The surface this nanobody covers is a stretch of β-strands and an adjoining loop on a gamma-glutamylcyclotransferase AIG2-like domain-containing protein. All structures and binding outcomes here are computed predictions, not measurements.

Target: MTTHIVAVYGTLREGLNNHKLIAGCKRIGLGWLTGFRMYNLGDFPGIIPTHDESGRVRVEWYDVSGEILEELDRLEGFNPESLKTSLFTRKRVFSPYGQGWIYIYNQPLSSAPYMEAGDWERFTREDKESKQTSNTFRQQEMHHCEQAMPA

Starting nanobody: QVQLQESGGGLVQAGGSLRLSCAASGRTSSIVGMGWFRQAPGKEREFVATIYFIGGRTYYTDSVKGRFTISRDNAKNTVYLQMNSLKPDDTAVYYCAALTEYTNDLGNREFYDYWGQGTQVTVSS

Predicted structure:
């Protein structure tokens, strides 16, 4: 009976590769969270909290079972026994429906580009459209957007 | 597509009470919360209070906690701001505002999609 509220901002969002993990869950709503900066990590985004409350991230809110939360932890590479080696960790975040979770990138950013718009679904959709236009002239290879261990 | 109409402003002596109302009309099914901002002469518009419709949770700026109460008539698209123990510093134009999406940053007016025209509240000493 215990359920959890999760904010998702990356590949779990509706229409994206990993959404199937939560497609049967209740979608509570849509919104923006300030105080996070989103970075393009290639096949998936990551967010980092900011101390100056700058940055914003487009989120979808879901109500998930404990079993689904465990599957999300596996997808995100969260290991509570070894936080340092986790790809993402999760932090509490306030939602209108109560406290929830959000996954925070936990590895070095290196030179990952900052995404000022903070909207991975929009970025992914626009990138696919650009590649499909280019692929009209380069139809020698099929490109498949690979599933990574993403937020 | 959503119109907000404030009412209930006026002149009141310090220590007195006033109740503001805000009625929403139009495409109101998209509204997830409504609240109040105020603007005193020469100052920025500042957050006062908001109520989210789901769950009924209320949020207040610190300077009004314990004195102001925001509430909603569940049968109507109307919210109220009951203002008690009014002080001259509460003098401002009060604006009703509506959210169509959730945010953790309720003091940021950029997240409110619709605004009323404002109602003057004047608290005399």
């Amino acid at each position: 009976m215990t359920t959890h509220i999760v904010a998702v901002y990356g590949t779990l969002r509706e229409g994206l590769n990993n959404h199937k993990l939560i497609a049967g869950c209740k979608r509570i709503g849509l919104g923006w969270l300030t105080g996070f900066r989103m970075y393009n990590l290639g096949d998936f985004p990551g967010i980092i909290p900011t101390h100056d409350e700058s940055g914003r991230v487009r989120v979808e809110w879901y109500d998930v079972s404990g079993e689904i939360l465990e599957e999300l932890d596996r997808l995100e590479g969260f290991n509570p026994e070894s936080l340092k080696t986790s790809l993402f960790t999760r932090k509490r975040v306030f939602s209108p429906y109560g406290q929830g979770w959000i996954y925070i990138y936990n590895q070095p950013l290196s030179s990952a580009p900052y995404m000022e718009a903070g909207d991975w679904e929009r970025f992914t959709r626009e990138d696919k459209e650009s590649k499909q236009t280019s692929n009209t002239f380069r139809q020698q290879e099929m490109h498949h957007c690979e599933q990574a261990m993403p937020a | 597509q959503v119109q907000l109409q404030e009412s209930g402003g006026g002149l009141v002596q310090a220590g007195g009470s006033l109740r503001l109302s805000c009625a929403a009309s139009g495409r109101t099914s998209s509204i997830v919360g409504m609240g109040w901002f105020r603007q005193a002469p020469g100052k920025e518009r500042e957050f006062v209070a908001t109520i989210y419709f789901i769950g009924g949770r209320t949020y207040y700026t610190d300077s009004v906690k314990g004195r102001f109460t925001i509430s909603r008539d569940n049968a109507k698209n109307t919210v109220y701001l009951q203002m008690n123990s009014l002080k001259p510093d509460d003098t401002a134009v009060y604006y009703c505002a509506a959210l169509t999406e959730y945010t953790n940053d309720l003091g940021n007016r950029e997240f409110y999609d619709y605004w009323g025209q404002g109602t003057q509240v004047t608290v005399s000493s």

In the first baseline, CDR3 pairs with a target strand: binder Tyr102 makes backbone-to-backbone hydrogen bonds with target Leu30 and Trp32. Binder Glu101 forms a salt bridge with target Arg58, while binder Asn104, Asp105 and Phe111 gather around target Thr34. CDR2 rests on the target loop at Pro96 and Tyr97.

## Mutant 1

The Arg57→Met, Tyr59→Trp mutant is predicted to bind worse and is dropped. In the baseline, Arg57 only grazes target Phe94 and Pro96, and Tyr59 has no consistent partner. The mutant cannot be placed reliably, and those sparse contacts don't explain why.

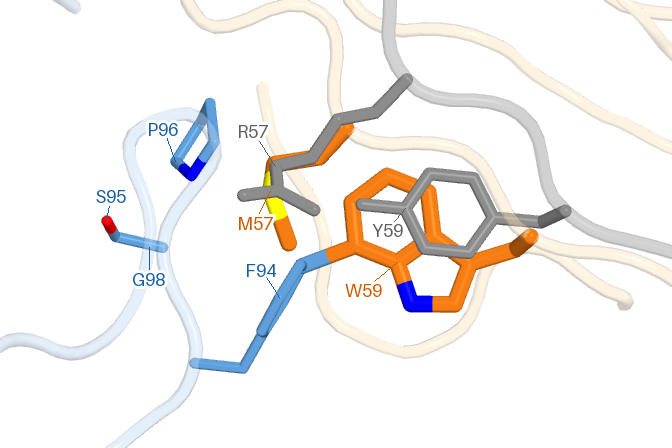
Arg57→Met and Tyr59→Trp, with old side chains gray, new ones orange, and target Phe94, Ser95, Pro96 and Gly98 blue. Only one of the repeated predictions is pictured each time, with dashes for its possible hydrogen bonds; the discussion ignores those that don't recur across predictions.

## Mutant 2

Carrying Asn104→Pro and Phe111→Tyr, the binder is expected to attach far less firmly, with no dependable pose. Asn104 normally hydrogen-bonds to target Thr34, and Phe111 lies against target Trp32 and Thr34. Proline removes the amide and restricts the backbone, though the added tyrosine hydroxyl could also be responsible.

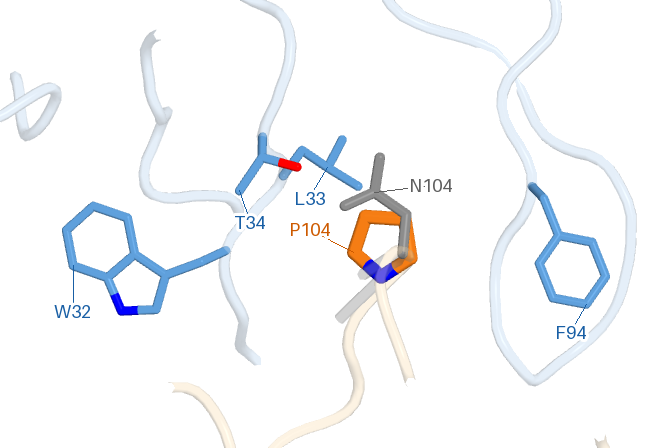
Asn104→Pro, overlaid on the baseline pose, beside target Trp32, Leu33, Thr34 and Phe94.

## Mutant 3

Tyr102→Phe with Asp105→Gly is about neutral for predicted affinity, so the baseline stays. Phe102 loses the hydrogen bond to target Tyr97 but keeps the packing and backbone pairing. Gly105 hardly reaches target Thr34, while binder Tyr52 picks up target Phe94. Neither the hydroxyl nor the aspartate looks essential.

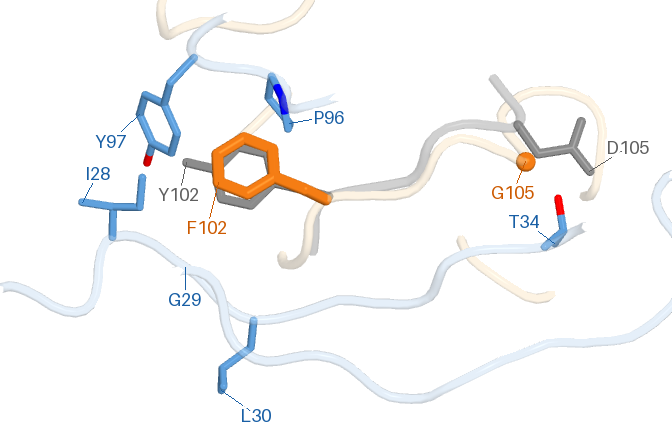
Tyr102→Phe and Asp105→Gly with target Gly29, Leu30, Thr34, Pro96 and Tyr97.

## Mutant 4

Introduced together, Tyr59→His and Phe111→Val badly compromise modelled affinity, leaving no trustworthy pose. Valine is probably too short to cover target Trp32 and Thr34 as the phenyl ring does, but its effect cannot be separated from that of His59.

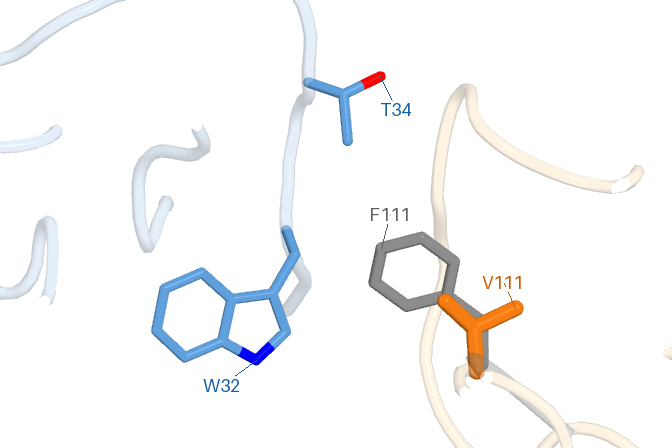
Phe111→Val beside target Trp32 and Thr34.

## Mutant 5

For Tyr59→Arg with Asp105→Tyr, predicted binding is sharply down and the placement uncertain. Asp105 sits against target Thr34. Since glycine is tolerated there, excess bulk is a likelier problem than lost charge, unless Arg59 is the cause.

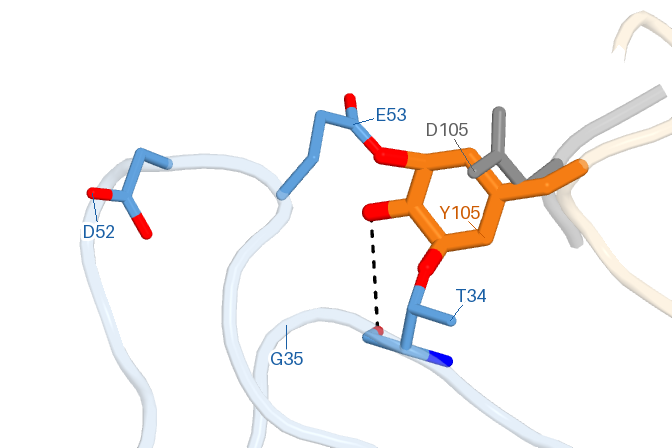
Asp105→Tyr near target Thr34, Gly35, Asp52 and Glu53.

## Mutant 6

The Tyr59→Arg, Glu101→Lys mutant is predicted to bind far worse, with no clear pose. Lysine replaces the acidic partner of target Arg58 with a like charge, which plausibly repels it. However, binder Arg59 is shared with the previous mutant and may contribute.

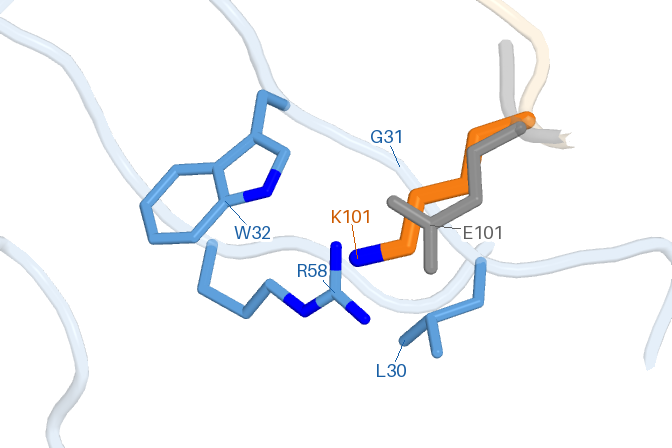
Glu101→Lys, overlaid on the baseline pose, near target Gly31, Trp32 and Arg58.

## Mutant 7

With Tyr59→Ala and Phe111→Ser, the binder is expected to hold much less firmly and finds no convincing position. Small, polar serine is a poor substitute for a ring against target Trp32. Still, every mutant replacing Tyr59 has fared worse, so that residue may matter more than its contacts suggest.

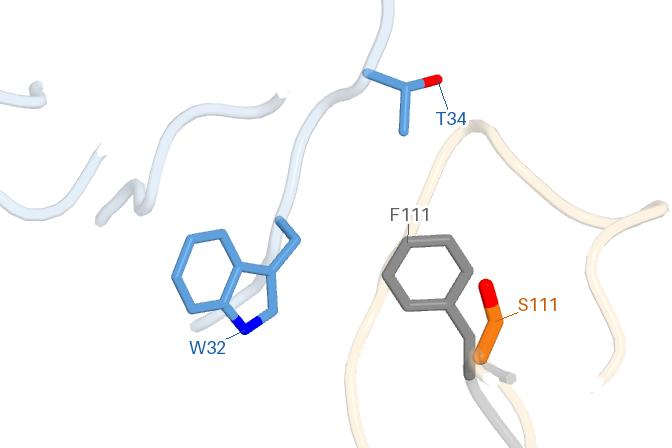
Phe111→Ser beside target Trp32 and Thr34.

## Mutant 8

Tyr52→Phe and Tyr102→Leu enhance predicted affinity, and both enter the baseline. Phe52 stays on target Pro96. Leu102 preserves the backbone pairing and the packing against target Gly29, Pro96 and Tyr97, and adds target Trp61. Binder Arg57 and Asn104 also gain target Tyr97 and Phe94, respectively. A branched aliphatic side chain may fit this hydrophobic patch better, though neither mutation is tested alone.

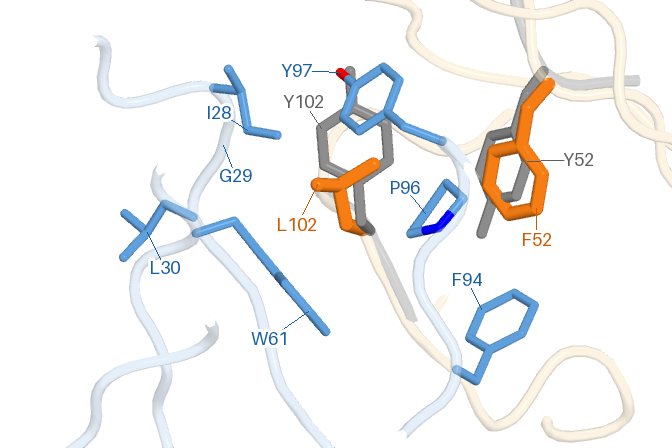
Tyr102→Leu and Tyr52→Phe among target Gly29, Trp61, Phe94, Pro96 and Tyr97.

## Mutant 9

Adding Gly55→Tyr and Arg57→Lys improves computed affinity, and both are carried forward. Where glycine had no lasting contact, Tyr55 hydrogen-bonds to target Lys26 and lies against target Ile28 and Tyr97. Lys57 keeps target Tyr97 but loses target Gly98. Binder Ile54 now meets target Ile28, and binder Tyr59 engages target Pro96 through packing and a hydrogen bond to its backbone. The broader CDR2 footprint probably helps.

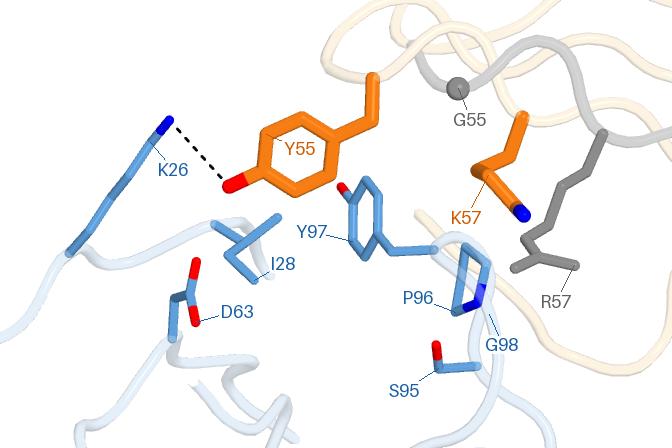
Arg57→Lys and Gly55→Tyr with target Lys26, Ile28, Pro96, Tyr97 and Gly98.

## Mutant 10

For binder Val32→Leu with Phe53→Pro, predicted binding is strongly up, making this the baseline. Direct contacts explain little: Leu32 just brushes target Tyr97, and position 53 has no steady contact either way.

Elsewhere, binder Phe52 gains target Tyr97, binder Glu101 gains target Gly31, and binder Thr103 hydrogen-bonds to the target Trp32 backbone. Binder Ile54 loses target Ile28, and binder Tyr59 loses hydrogen bonds to the target backbone at Ser95 and Gly98. The mutations may work indirectly by reshaping or stiffening the loops.

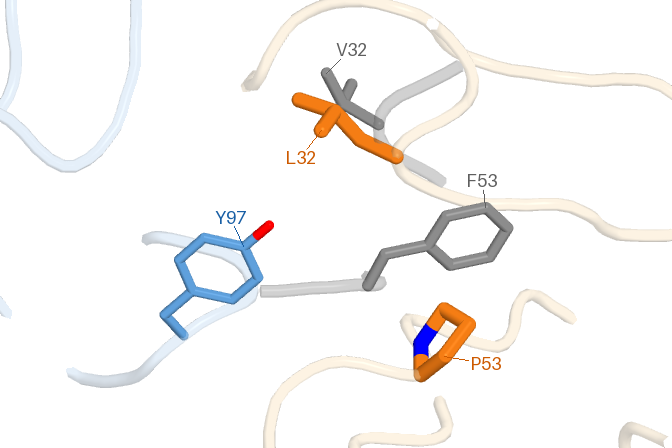
Val32→Leu and Phe53→Pro with target Tyr97.

## Mutant 11

The Asn104→Glu, Asp105→Val mutant is modelled to bind far worse and lacks a reliable pose. Both original residues hydrogen-bond to target Thr34, and Asn104 also nestles against target Leu33 and Phe94. Glutamate would bring charge to that hydrophobic spot, and valine's side chain cannot hydrogen-bond; either could hurt.

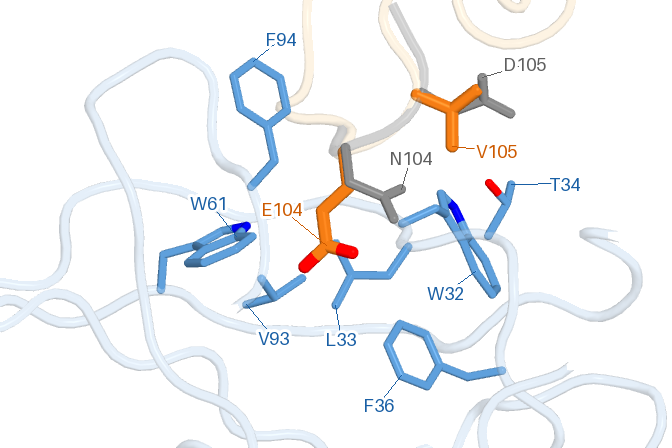
Asn104→Glu and Asp105→Val, overlaid on the baseline pose, near target Leu33, Thr34 and Phe94.

## Mutant 12

Carrying Ile54→Thr and Glu101→Asn, the binder is predicted to attach far less firmly. Position 54 skims target Tyr97 as before. Asn101 trades the salt bridge to target Arg58 for a hydrogen bond and loses target Gly31, while binder Leu102 loses target Gly29. The missing charge is the likeliest explanation.

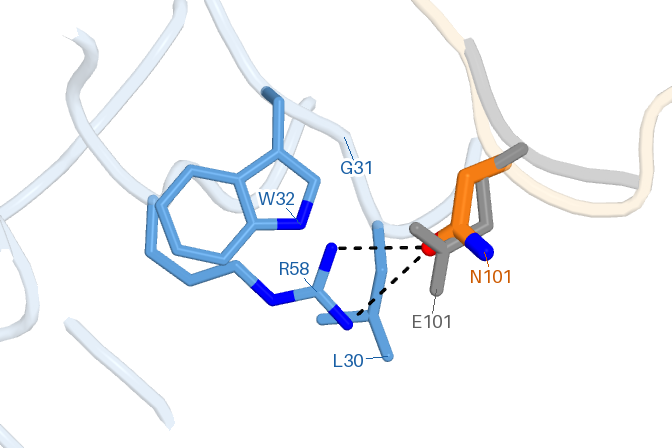
Glu101→Asn with target Leu30, Gly31, Trp32 and Arg58.

## Mutant 13

Lys57→Phe and Thr103→Ile greatly reduce predicted affinity and leave the pose unresolved. Lys57 only lightly touches target Pro96 and Tyr97, whereas Thr103 hydrogen-bonds to the target Trp32 backbone. Losing threonine's hydroxyl may be costly, or a rigid ring may fit poorly at 57.

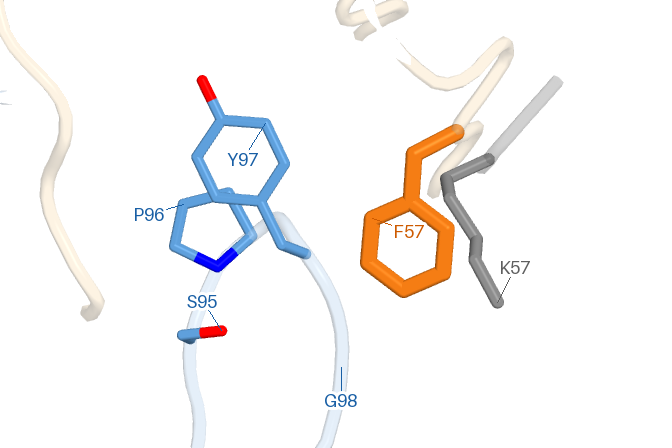
Lys57→Phe beside target Ser95, Pro96, Tyr97 and Gly98.

## Mutant 14

Introduced together, Phe52→Ser and Leu102→Lys severely compromise computed affinity. Ser52 lets go of target Pro96 and Tyr97. Lys102 keeps the backbone pairing but loses target Pro96, and binder Tyr59 and Asn104 both leave target Phe94. Strand pairing apparently cannot make up for lost hydrophobic packing.

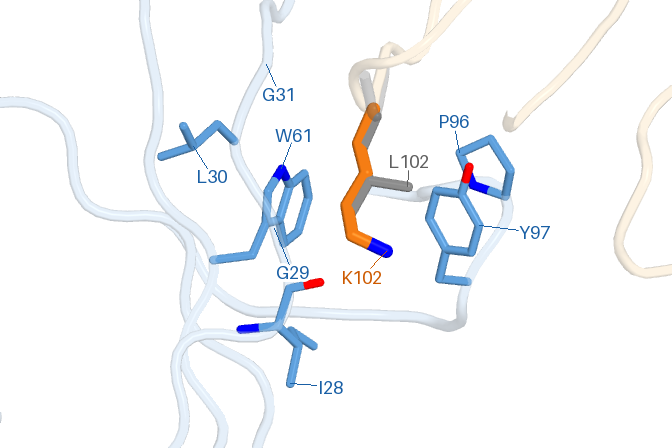
Leu102→Lys among target Gly29, Leu30, Trp61, Pro96 and Tyr97.

## Mutant 15

For binder Leu32→Val with Phe52→Leu, predicted binding is steeply down, with no credible pose. This undoes half of mutant 10 and removes the ring lying against target Pro96 and Tyr97. Position 52 may need an aromatic face, or position 32 the longer side chain.

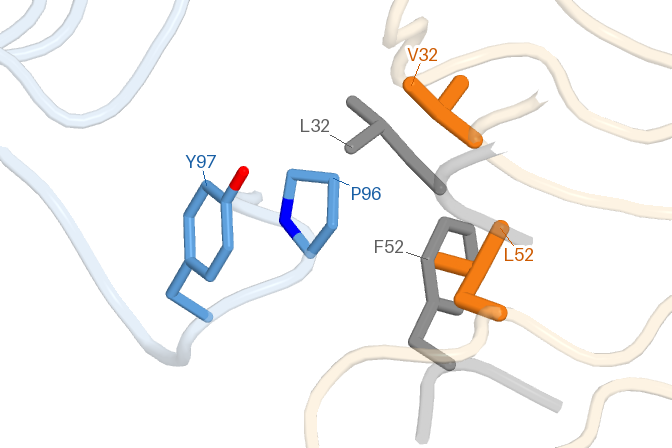
Phe52→Leu and Leu32→Val with target Pro96 and Tyr97.

## Mutant 16

The Glu101→Arg, Asn104→Ala mutant is predicted to bind far worse and is dropped. The pose shifts: Arg101 pairs with target Glu53 instead of target Arg58, and Ala104 moves from target Leu33 and Phe94 to target Gly35 and Phe36. Binder Phe52 loses target Tyr97, and binder Tyr59 loses target Pro96. The new contacts seemingly cannot repay those given up.

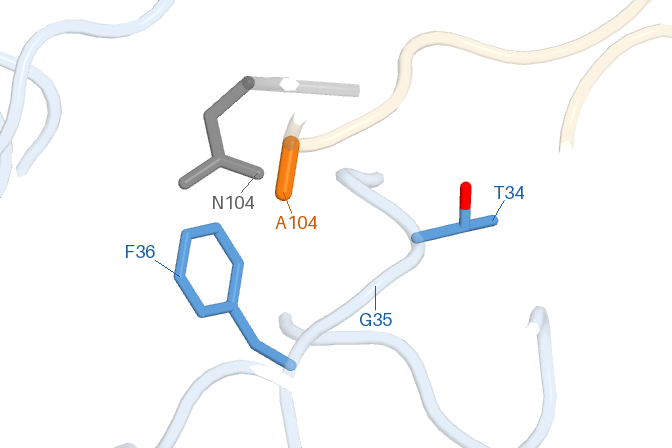
Asn104→Ala, with the old binder overlaid on the new pose, near target Thr34, Gly35 and Phe36.

## What the predictions favor

The best design is mutant 10, predicted to bind far better than the start, with a confidently modelled interface. It carries Val32→Leu, Tyr52→Phe, Phe53→Pro, Gly55→Tyr, Arg57→Lys and Tyr102→Leu.

Final nanobody: QVQLQESGGGLVQAGGSLRLSCAASGRTSSILGMGWFRQAPGKEREFVATIFPIYGKTYYTDSVKGRFTISRDNAKNTVYLQMNSLKPDDTAVYYCAALTELTNDLGNREFYDYWGQGTQVTVSS

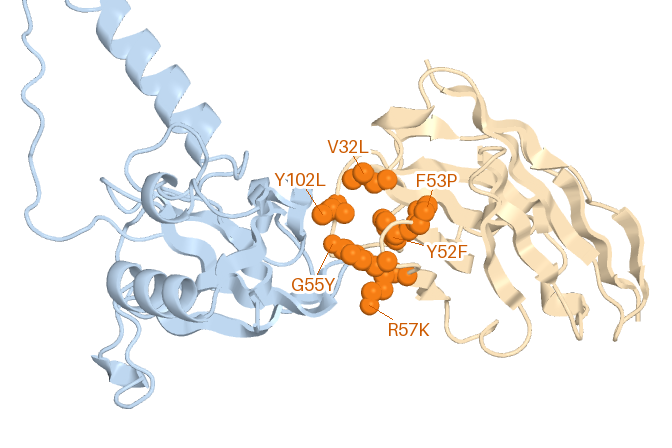
The final complex, with the target pale blue, the binder pale orange and the mutated side chains as orange spheres.

The predictions favor a CDR3 that pairs with the target backbone at Leu30 and Trp32, with an acid at binder position 101 for target Arg58 and a hydrophobic residue such as leucine at 102. They favor keeping the small hydrogen-bonding residues Thr103 and Asn104, along with Phe111 against target Trp32. Binder Leu106 also covers target Phe94, though it is never varied.

Around target Pro96 and Tyr97, they favor aromatics at binder positions 52, 55 and 59, perhaps supported by binder Leu32 and Pro53. They disfavor a neutral or positive residue at 101, charge at 102 or 104, bulky hydrophobics at 105, and loss of the rings at 52, 59 or 111. Because every mutant changes two residues, each single-position preference remains an inference.